The starting design is a 79-residue minibinder that lays two helices against a largely helical face of its target, an IraD/Gp25-like domain-containing protein.

Target sequence: MADFDRRTGEMIDNYRSALQSVEVIFTTYLGEEVMLREFGAGLIELLGRRMTPLLFMVFKTLLMTAIDAWELRFQVRHISINGDVDTIRLGEARFMIEVGWRPGAYDTPPDFTVAGVRTFGLDFYDRGVSAR

Starting binder sequence: TTKEEFKALVRKYLRELASGMRLLTKNIKDLEAELKEMAEDGDADEDDVMDVKVELRMLKKFFAMSKHFHKQVEIRKAE

Folding the sequences together gives this model.
Amino acid sequence: MADFDRRTGEMIDNYRSALQSVEVIFTTYLGEEVMLREFGAGLIELLGRRMTPLLFMVFKTLLMTAIDAWELRFQVRHISINGDVDTIRLGEARFMIEVGWRPGAYDTPPDFTVAGVRTFGLDFYDRGVSAR
Amino acid sequence: TTKEEFKALVRKYLRELASGMRLLTKNIKDLEAELKEMAEDGDADEDDVMDVKVELRMLKKFFAMSKHFHKQVEIRKAE
């Protein structure tokens, strides 16, 4: 089934649709405008001081839960922060997310067979999220 | 069933989020106690006090975000 890029209007494949869904989760379902600002700006401010194991554990759990609960085509397997301190202090937080890929999760009947493993980057900006 | 597997996964995540929020609460209480000790001693460096205040403010924001998110996940599970 084809989907459309929310920025350009072009048709996109199933995997790209799932990446866009992840962006929507954080910008629409979970991130009311106030919460998105705190999620982005608050995270950046905190990471610019020092990431602690506690904060990473909690944030990782938030990411895993959000994706697994709202995007059934992804089975989150691993999350790591990718980038050095300087990149984080420039106002971006970048995560690398490894998922089991379930292209048929929304079929009728649903098919939750993991067809492969994918890794994508999840970037948090002041007022936006990008999944690539 | 697949629906039961989904709910079990979400319950696991909710427990992990709650555990993380409890640890955040403990760290917040520890920082509040540190600020109180600094204020009582009167010898504390103002820059050190400000550093603790900033960290405390950010942990409270992170806790508020986590609590909101926990509520949204509970709603999602009920769907």

The binder's first helix runs along the target from L72 to L54, presenting side chains that include F6, Y13, L17 and L24. Its second helix reaches from the target's R49 to W70, with binder residues such as M58, F62, M65, F69 and R76 facing the interface. All structures and binding effects described here come from computation, and none has been measured. Each mutant is compared with the working design, the best sequence up to that point.

## Mutant 1: L24K

Binder L24, on the first helix, rests against the target's L54 and V58. What happens when it becomes lysine?

The result is a large predicted loss, and leucine stays. The mutant cannot be placed reliably on the target, so its contacts are unknown. A charged amine is probably a poor partner for two nonpolar side chains that offer nothing to replace its surrounding water.

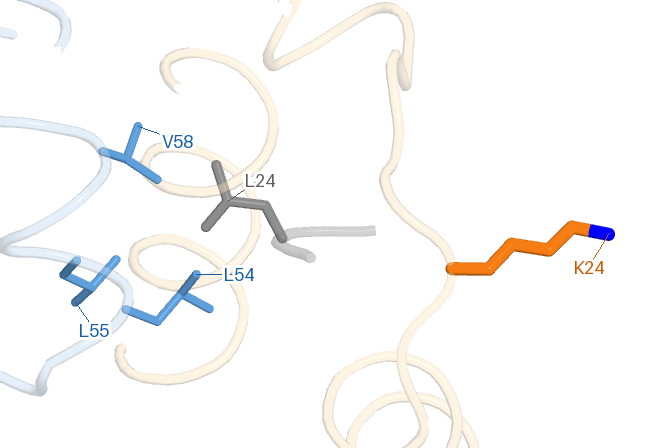
L24K laid onto the earlier design's pose, with the old side chain in gray, the new one in orange and target L54, L55 and V58 in blue. Throughout, dashed lines are the polar contacts of just the one model drawn; some don't hold up in repeat predictions, and the text doesn't count them.

## Mutant 2: R76I

Near the end of the second helix, binder R76 touches target A69 and W70 and donates a hydrogen bond to the A69 backbone. How does isoleucine fare here?

Computed binding goes down sharply, and the mutation is dropped. No dependable bound arrangement emerges. Isoleucine is shorter and its side chain cannot donate a hydrogen bond, so losing the link to the backbone is a plausible cause.

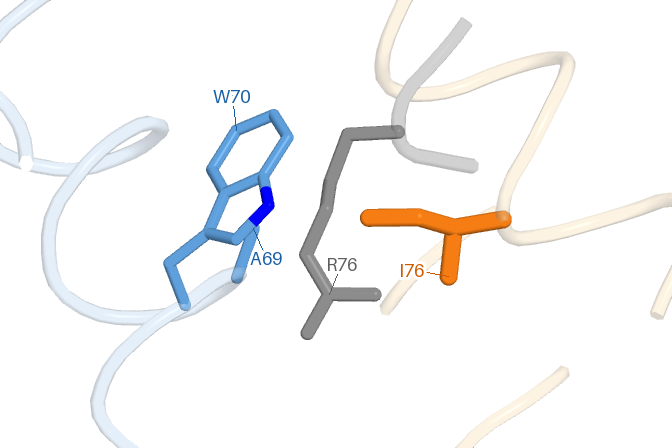
R76I beside target A69 and W70.

## Mutant 3: L17E

Binder L17 sits midway along the first helix, against target T61 and L62. What does glutamate do in its place?

L17E is predicted to be strongly deleterious and is not kept. The modelled complex is too uncertain to show new contacts. The likely problem is that a nonpolar contact is exchanged for a carboxylate, which is costly to bury without a positive partner.

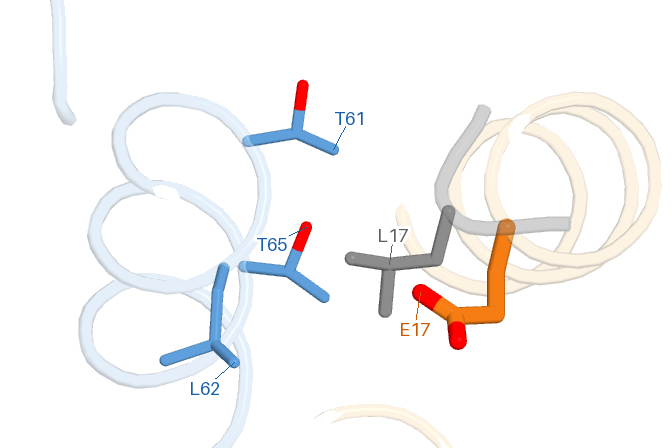
L17E with target T61, L62 and T65.

## Mutant 4: F62K

On the second helix, the ring of binder F62 meets target L55, V58 and F59. What follows from changing it to lysine?

A large predicted loss follows, leaving the working design as it is. The mutant finds no convincing position on the target. These target residues form a hydrophobic patch, and lysine presumably covers it poorly while bringing an unpaired charge into the interface.

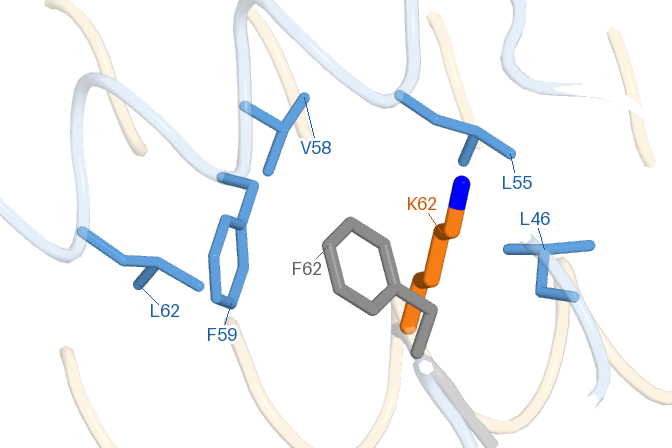
F62K laid onto the earlier design's pose, among target L46, L55, V58, F59 and L62.

## Mutant 5: A64Q

Binder A64, on the second helix, only grazes target M35. What is the effect of a longer, polar glutamine?

The mutation is predicted to be neutral, and alanine is retained. Q64 makes no lasting contact with the target, which suggests that the extra atoms point into solvent. Elsewhere, binder K61 gains a salt bridge to target E38, without evident benefit.

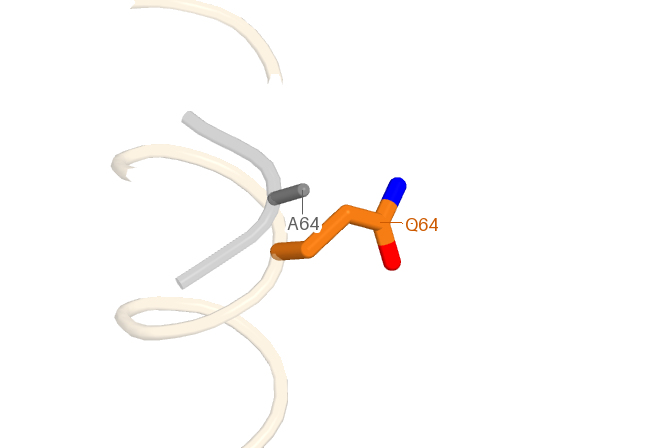
A64Q, with no target residue near enough to be drawn.

## Mutant 6: F69L

Binder F69, on the second helix, lies against target L30 and L62. How does computed binding respond to leucine?

It goes up by a wide margin, and F69L enters the working design. Binder L69 keeps both contacts and also reaches target T65 and W70. The smaller, branched side chain seems to fit this hydrophobic site better than a rigid ring does.

Other contacts shift too. Binder K61 gains a salt bridge to target E38, while binder H68, Q72 and V73 lose touch with target M35, L30 and T65, respectively. The same bridge appears in the neutral A64Q mutant, so it is unlikely to explain the gain.

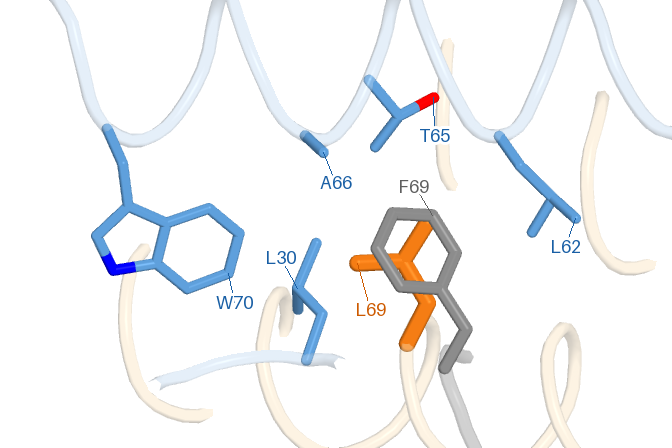
F69L among target L30, L62, T65, A66 and W70.

## Mutant 7: F6L

Early in the first helix, binder F6 contacts target A69 and L72. What does a change from phenylalanine to leucine do at this site?

Here it brings a large predicted loss, so F6 remains. L6 has no persistent target contact, and binder L9, L17 and N27 lose their contacts with target D68, T61 and L54, although binder F62 picks up target L43. The ring's reach may be what keeps the first helix seated.

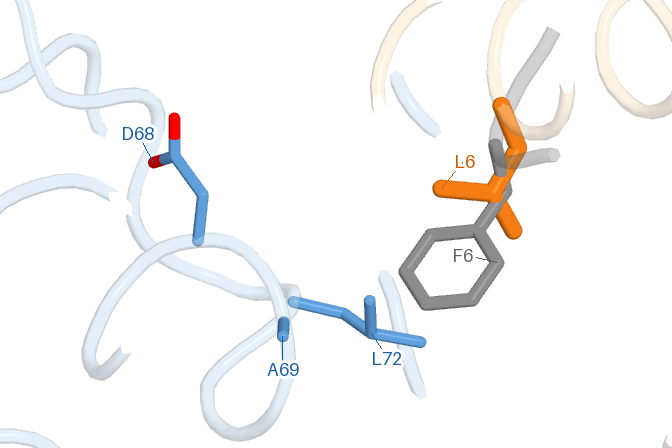
F6L near target D68, A69 and L72.

## Mutant 8: V73M

In the working design, binder V73 on the second helix touches target W70. What comes of replacing it with methionine?

Computed binding falls steeply, and valine stays. M73 reaches target T65 and A69 as well as W70, and binder R57 gains a salt bridge to target E45, but binder L17 parts from target T61. The longer side chain may wedge the binder out of position despite touching more of the target locally.

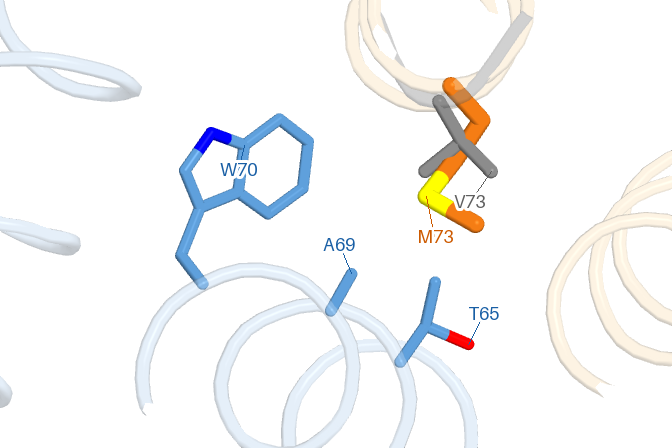
V73M with target T65, A69 and W70.

## Mutant 9: T1M

Binder T1 lies in the loop ahead of the first helix and has no consistent contact with the target. How does methionine compare?

It gives a predicted gain, and the working design becomes T1M+F69L. Binder M1 settles against F112 in a target loop. Its long, flexible, nonpolar side chain probably extends the interface to an aromatic surface beyond the reach of threonine.

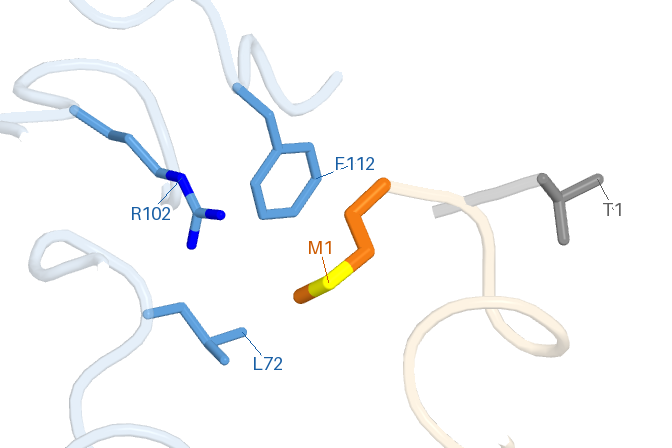
T1M, with the old binder laid onto the new pose, near target L72, R102 and F112.

## Mutant 10: E55D

Binder E55, on the second helix, forms a salt bridge with target R49. What if it is shortened to aspartate?

Computed binding is essentially unchanged, and E55 is kept. D55 pairs with both R49 and R50 of the target and lies against L46 and R50. These extra contacts bring no clear advantage, perhaps because salt bridges near solvent barely repay the cost of displacing water and ordering side chains.

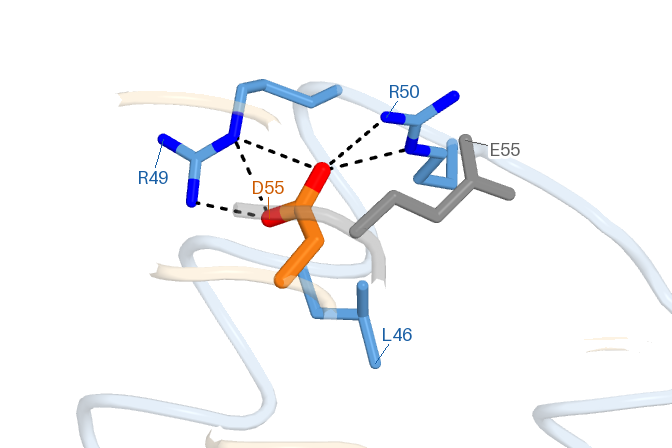
E55D beside target L46, R49 and R50.

## Mutant 11: L17A

Binder L17 now rests on target T61. What is the result of trimming it to alanine?

The predicted loss is large, so leucine holds its place. As with L17E, there is no trustworthy model of the complex. Since alanine adds no charge, the two mutants together suggest that this position needs the nonpolar bulk of leucine, and that avoiding charge is not enough.

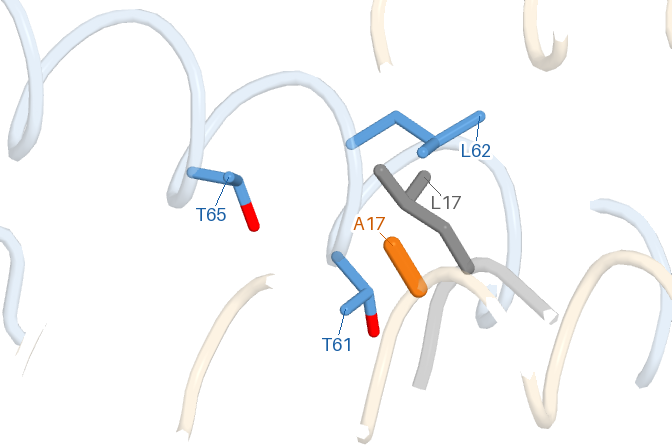
L17A facing target T61, L62 and T65.

## Mutant 12: M65V

Binder M65, on the second helix, leans on target F39. How does the shorter, branched valine perform?

M65V is predicted to be neutral and is not carried forward. V65 keeps the contact with F39 and adds target L62, while binder H68 gains a contact with target E33. The site appears to accept either nonpolar shape.

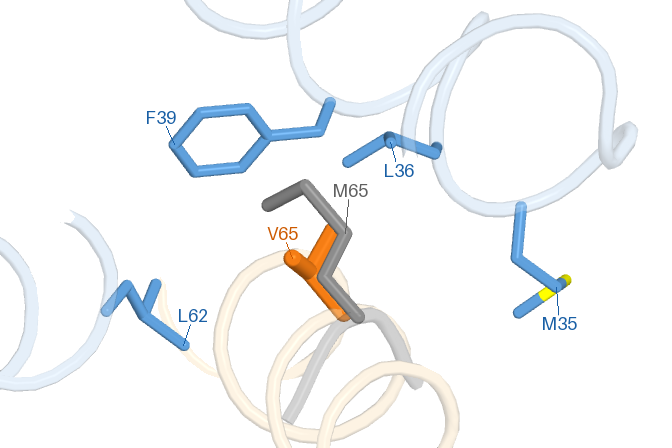
M65V among target M35, L36, F39 and L62.

## Mutant 13: F62M

Binder F62 still covers target L55, V58 and F59. What happens with methionine there?

There is no appreciable change in computed binding, and phenylalanine stays. M62 preserves those contacts and adds target F39 and L62. Set beside F62K, this implies that the patch needs a sizeable hydrophobic side chain, which does not have to be aromatic. Binder M58 also gains contacts with target F39 and L43.

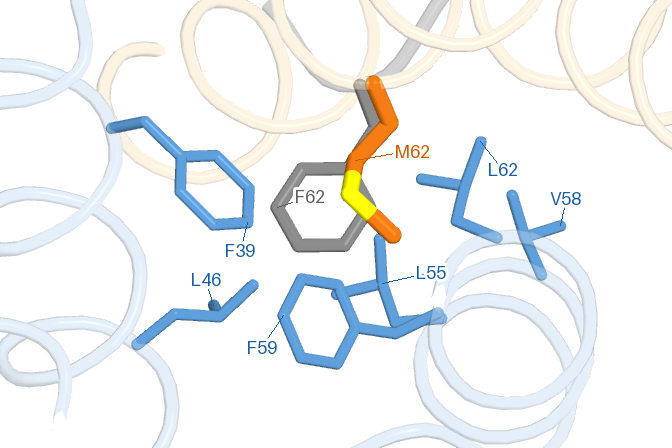
F62M with target F39, L46, L55, V58, F59 and L62.

## Mutant 14: V73M

With T1M in the working design, binder V73 continues to touch target W70. What does methionine do at position 73 in this background?

It is again predicted to be strongly deleterious and is set aside. M73 contacts target T65, A69 and W70, and binder L17 once more loses target T61. The repeated pattern supports the idea that extra length here disturbs the seating of the other helix.

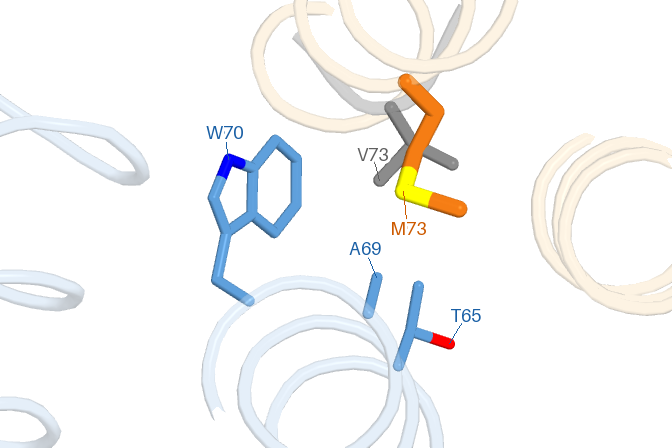
V73M next to target T65, A69 and W70.

## Mutant 15: R76L

Binder R76 lies against target W70 and hydrogen-bonds to the backbone of target A69. How does leucine compare with it?

Computed binding drops a long way, and arginine is retained. L76 touches both A69 and W70 but cannot make the hydrogen bond, and binder F6 loses its contact with target A69. As with isoleucine, a nonpolar side chain seems unable to stand in for that polar link.

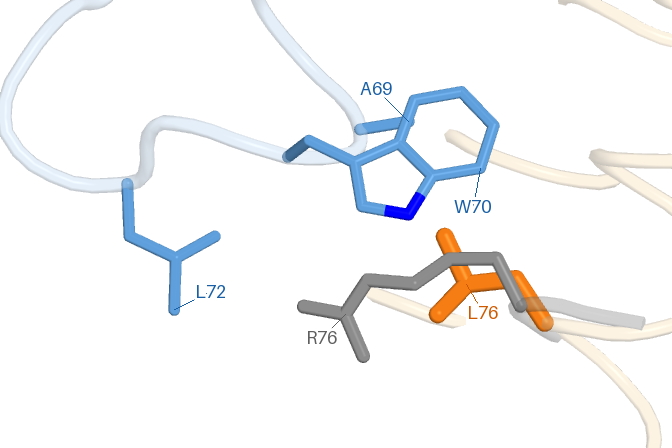
R76L near target A69, W70 and L72.

## Mutant 16: R76W

What if binder R76, with its contact to target W70 and its bond to the target's A69 backbone, becomes tryptophan?

This is another large predicted loss, and R76 stays. The mutant's placement on the target is uncertain. Tryptophan has a hydrogen-bond donor, but holds it in a bulky, rigid ring. All three replacements are consistent with a need for arginine's combination of reach, flexibility and donor groups.

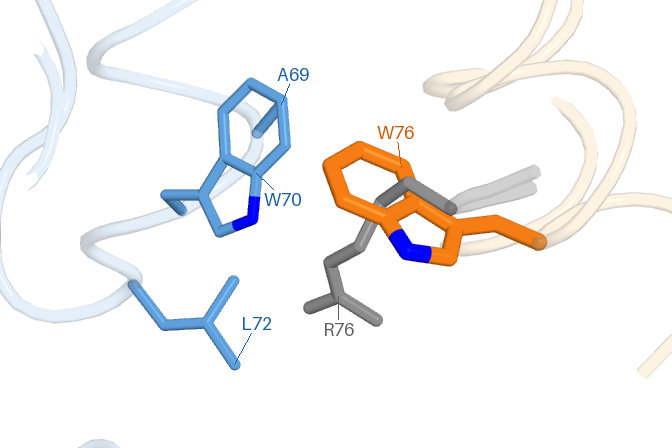
R76W alongside target A69, W70 and L72.

## Mutant 17: L59S

Binder L59, on the second helix, contacts target L55. What is the effect of a small, polar serine?

L59S is predicted to be beneficial and joins the working design. S59 only brushes L55, so its own contacts do not explain the gain. Nearby, however, binder M50, V54 and M58 gain contacts with target R49, L46 and F39, respectively. Removing bulk may let this stretch of helix settle closer to the target.

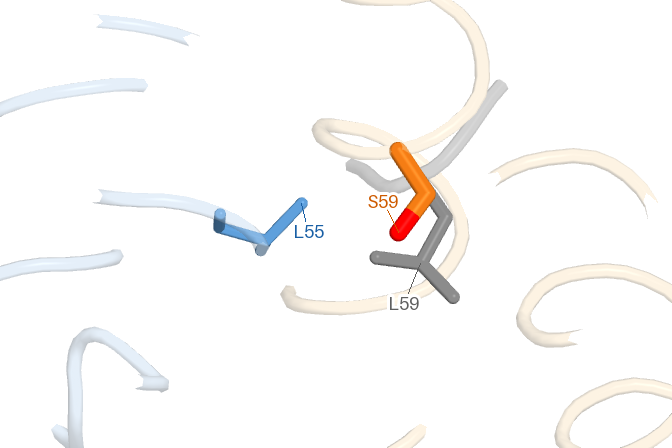
L59S beside target L55.

## The best design and what the target favors

The best design of the series is T1M+L59S+F69L, with a large predicted gain over the start and a confidently modelled interface.

Final binder sequence: MTKEEFKALVRKYLRELASGMRLLTKNIKDLEAELKEMAEDGDADEDDVMDVKVELRMSKKFFAMSKHLHKQVEIRKAE

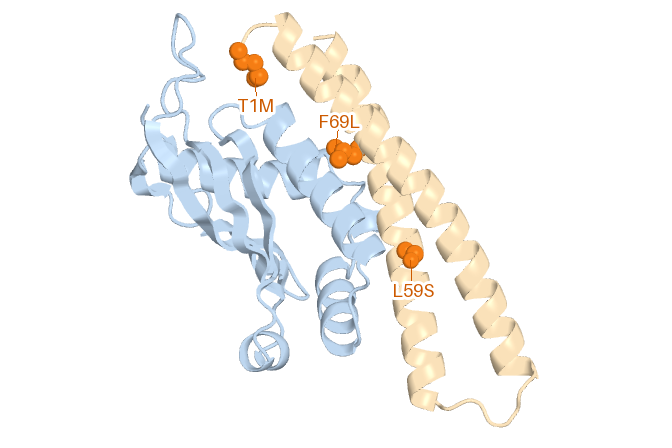
The whole final complex, with the target in pale blue, the binder in pale orange and the side chains that differ from the start as orange spheres.

The predictions favor a hydrophobic binder face with side chains sized to each site. On the first helix, that means an aromatic ring at position 6 for target A69 and L72, and leucines at 17 and 24 for target T61 and V58. Methionine at binder position 1 extends this face to target F112.

On the second helix, they favor phenylalanine or methionine at 62 for the target's L55, V58 and F59 patch, and leucine over phenylalanine at 69. Beside target W70, they prefer a compact valine at binder position 73 and arginine at 76, which bonds to the target's A69 backbone. Serine does better than leucine at binder position 59. There is more freedom elsewhere in the binder: 65 takes methionine or valine, 55 either acidic residue, and 64 alanine or glutamine.

The predictions argue against putting charge at binder positions 17, 24 or 62, shrinking 6 or 17, lengthening 73, or trading R76 for a hydrophobic residue. Added contacts alone are a poor guide to computed binding, which appears to depend on how well both helices stay seated.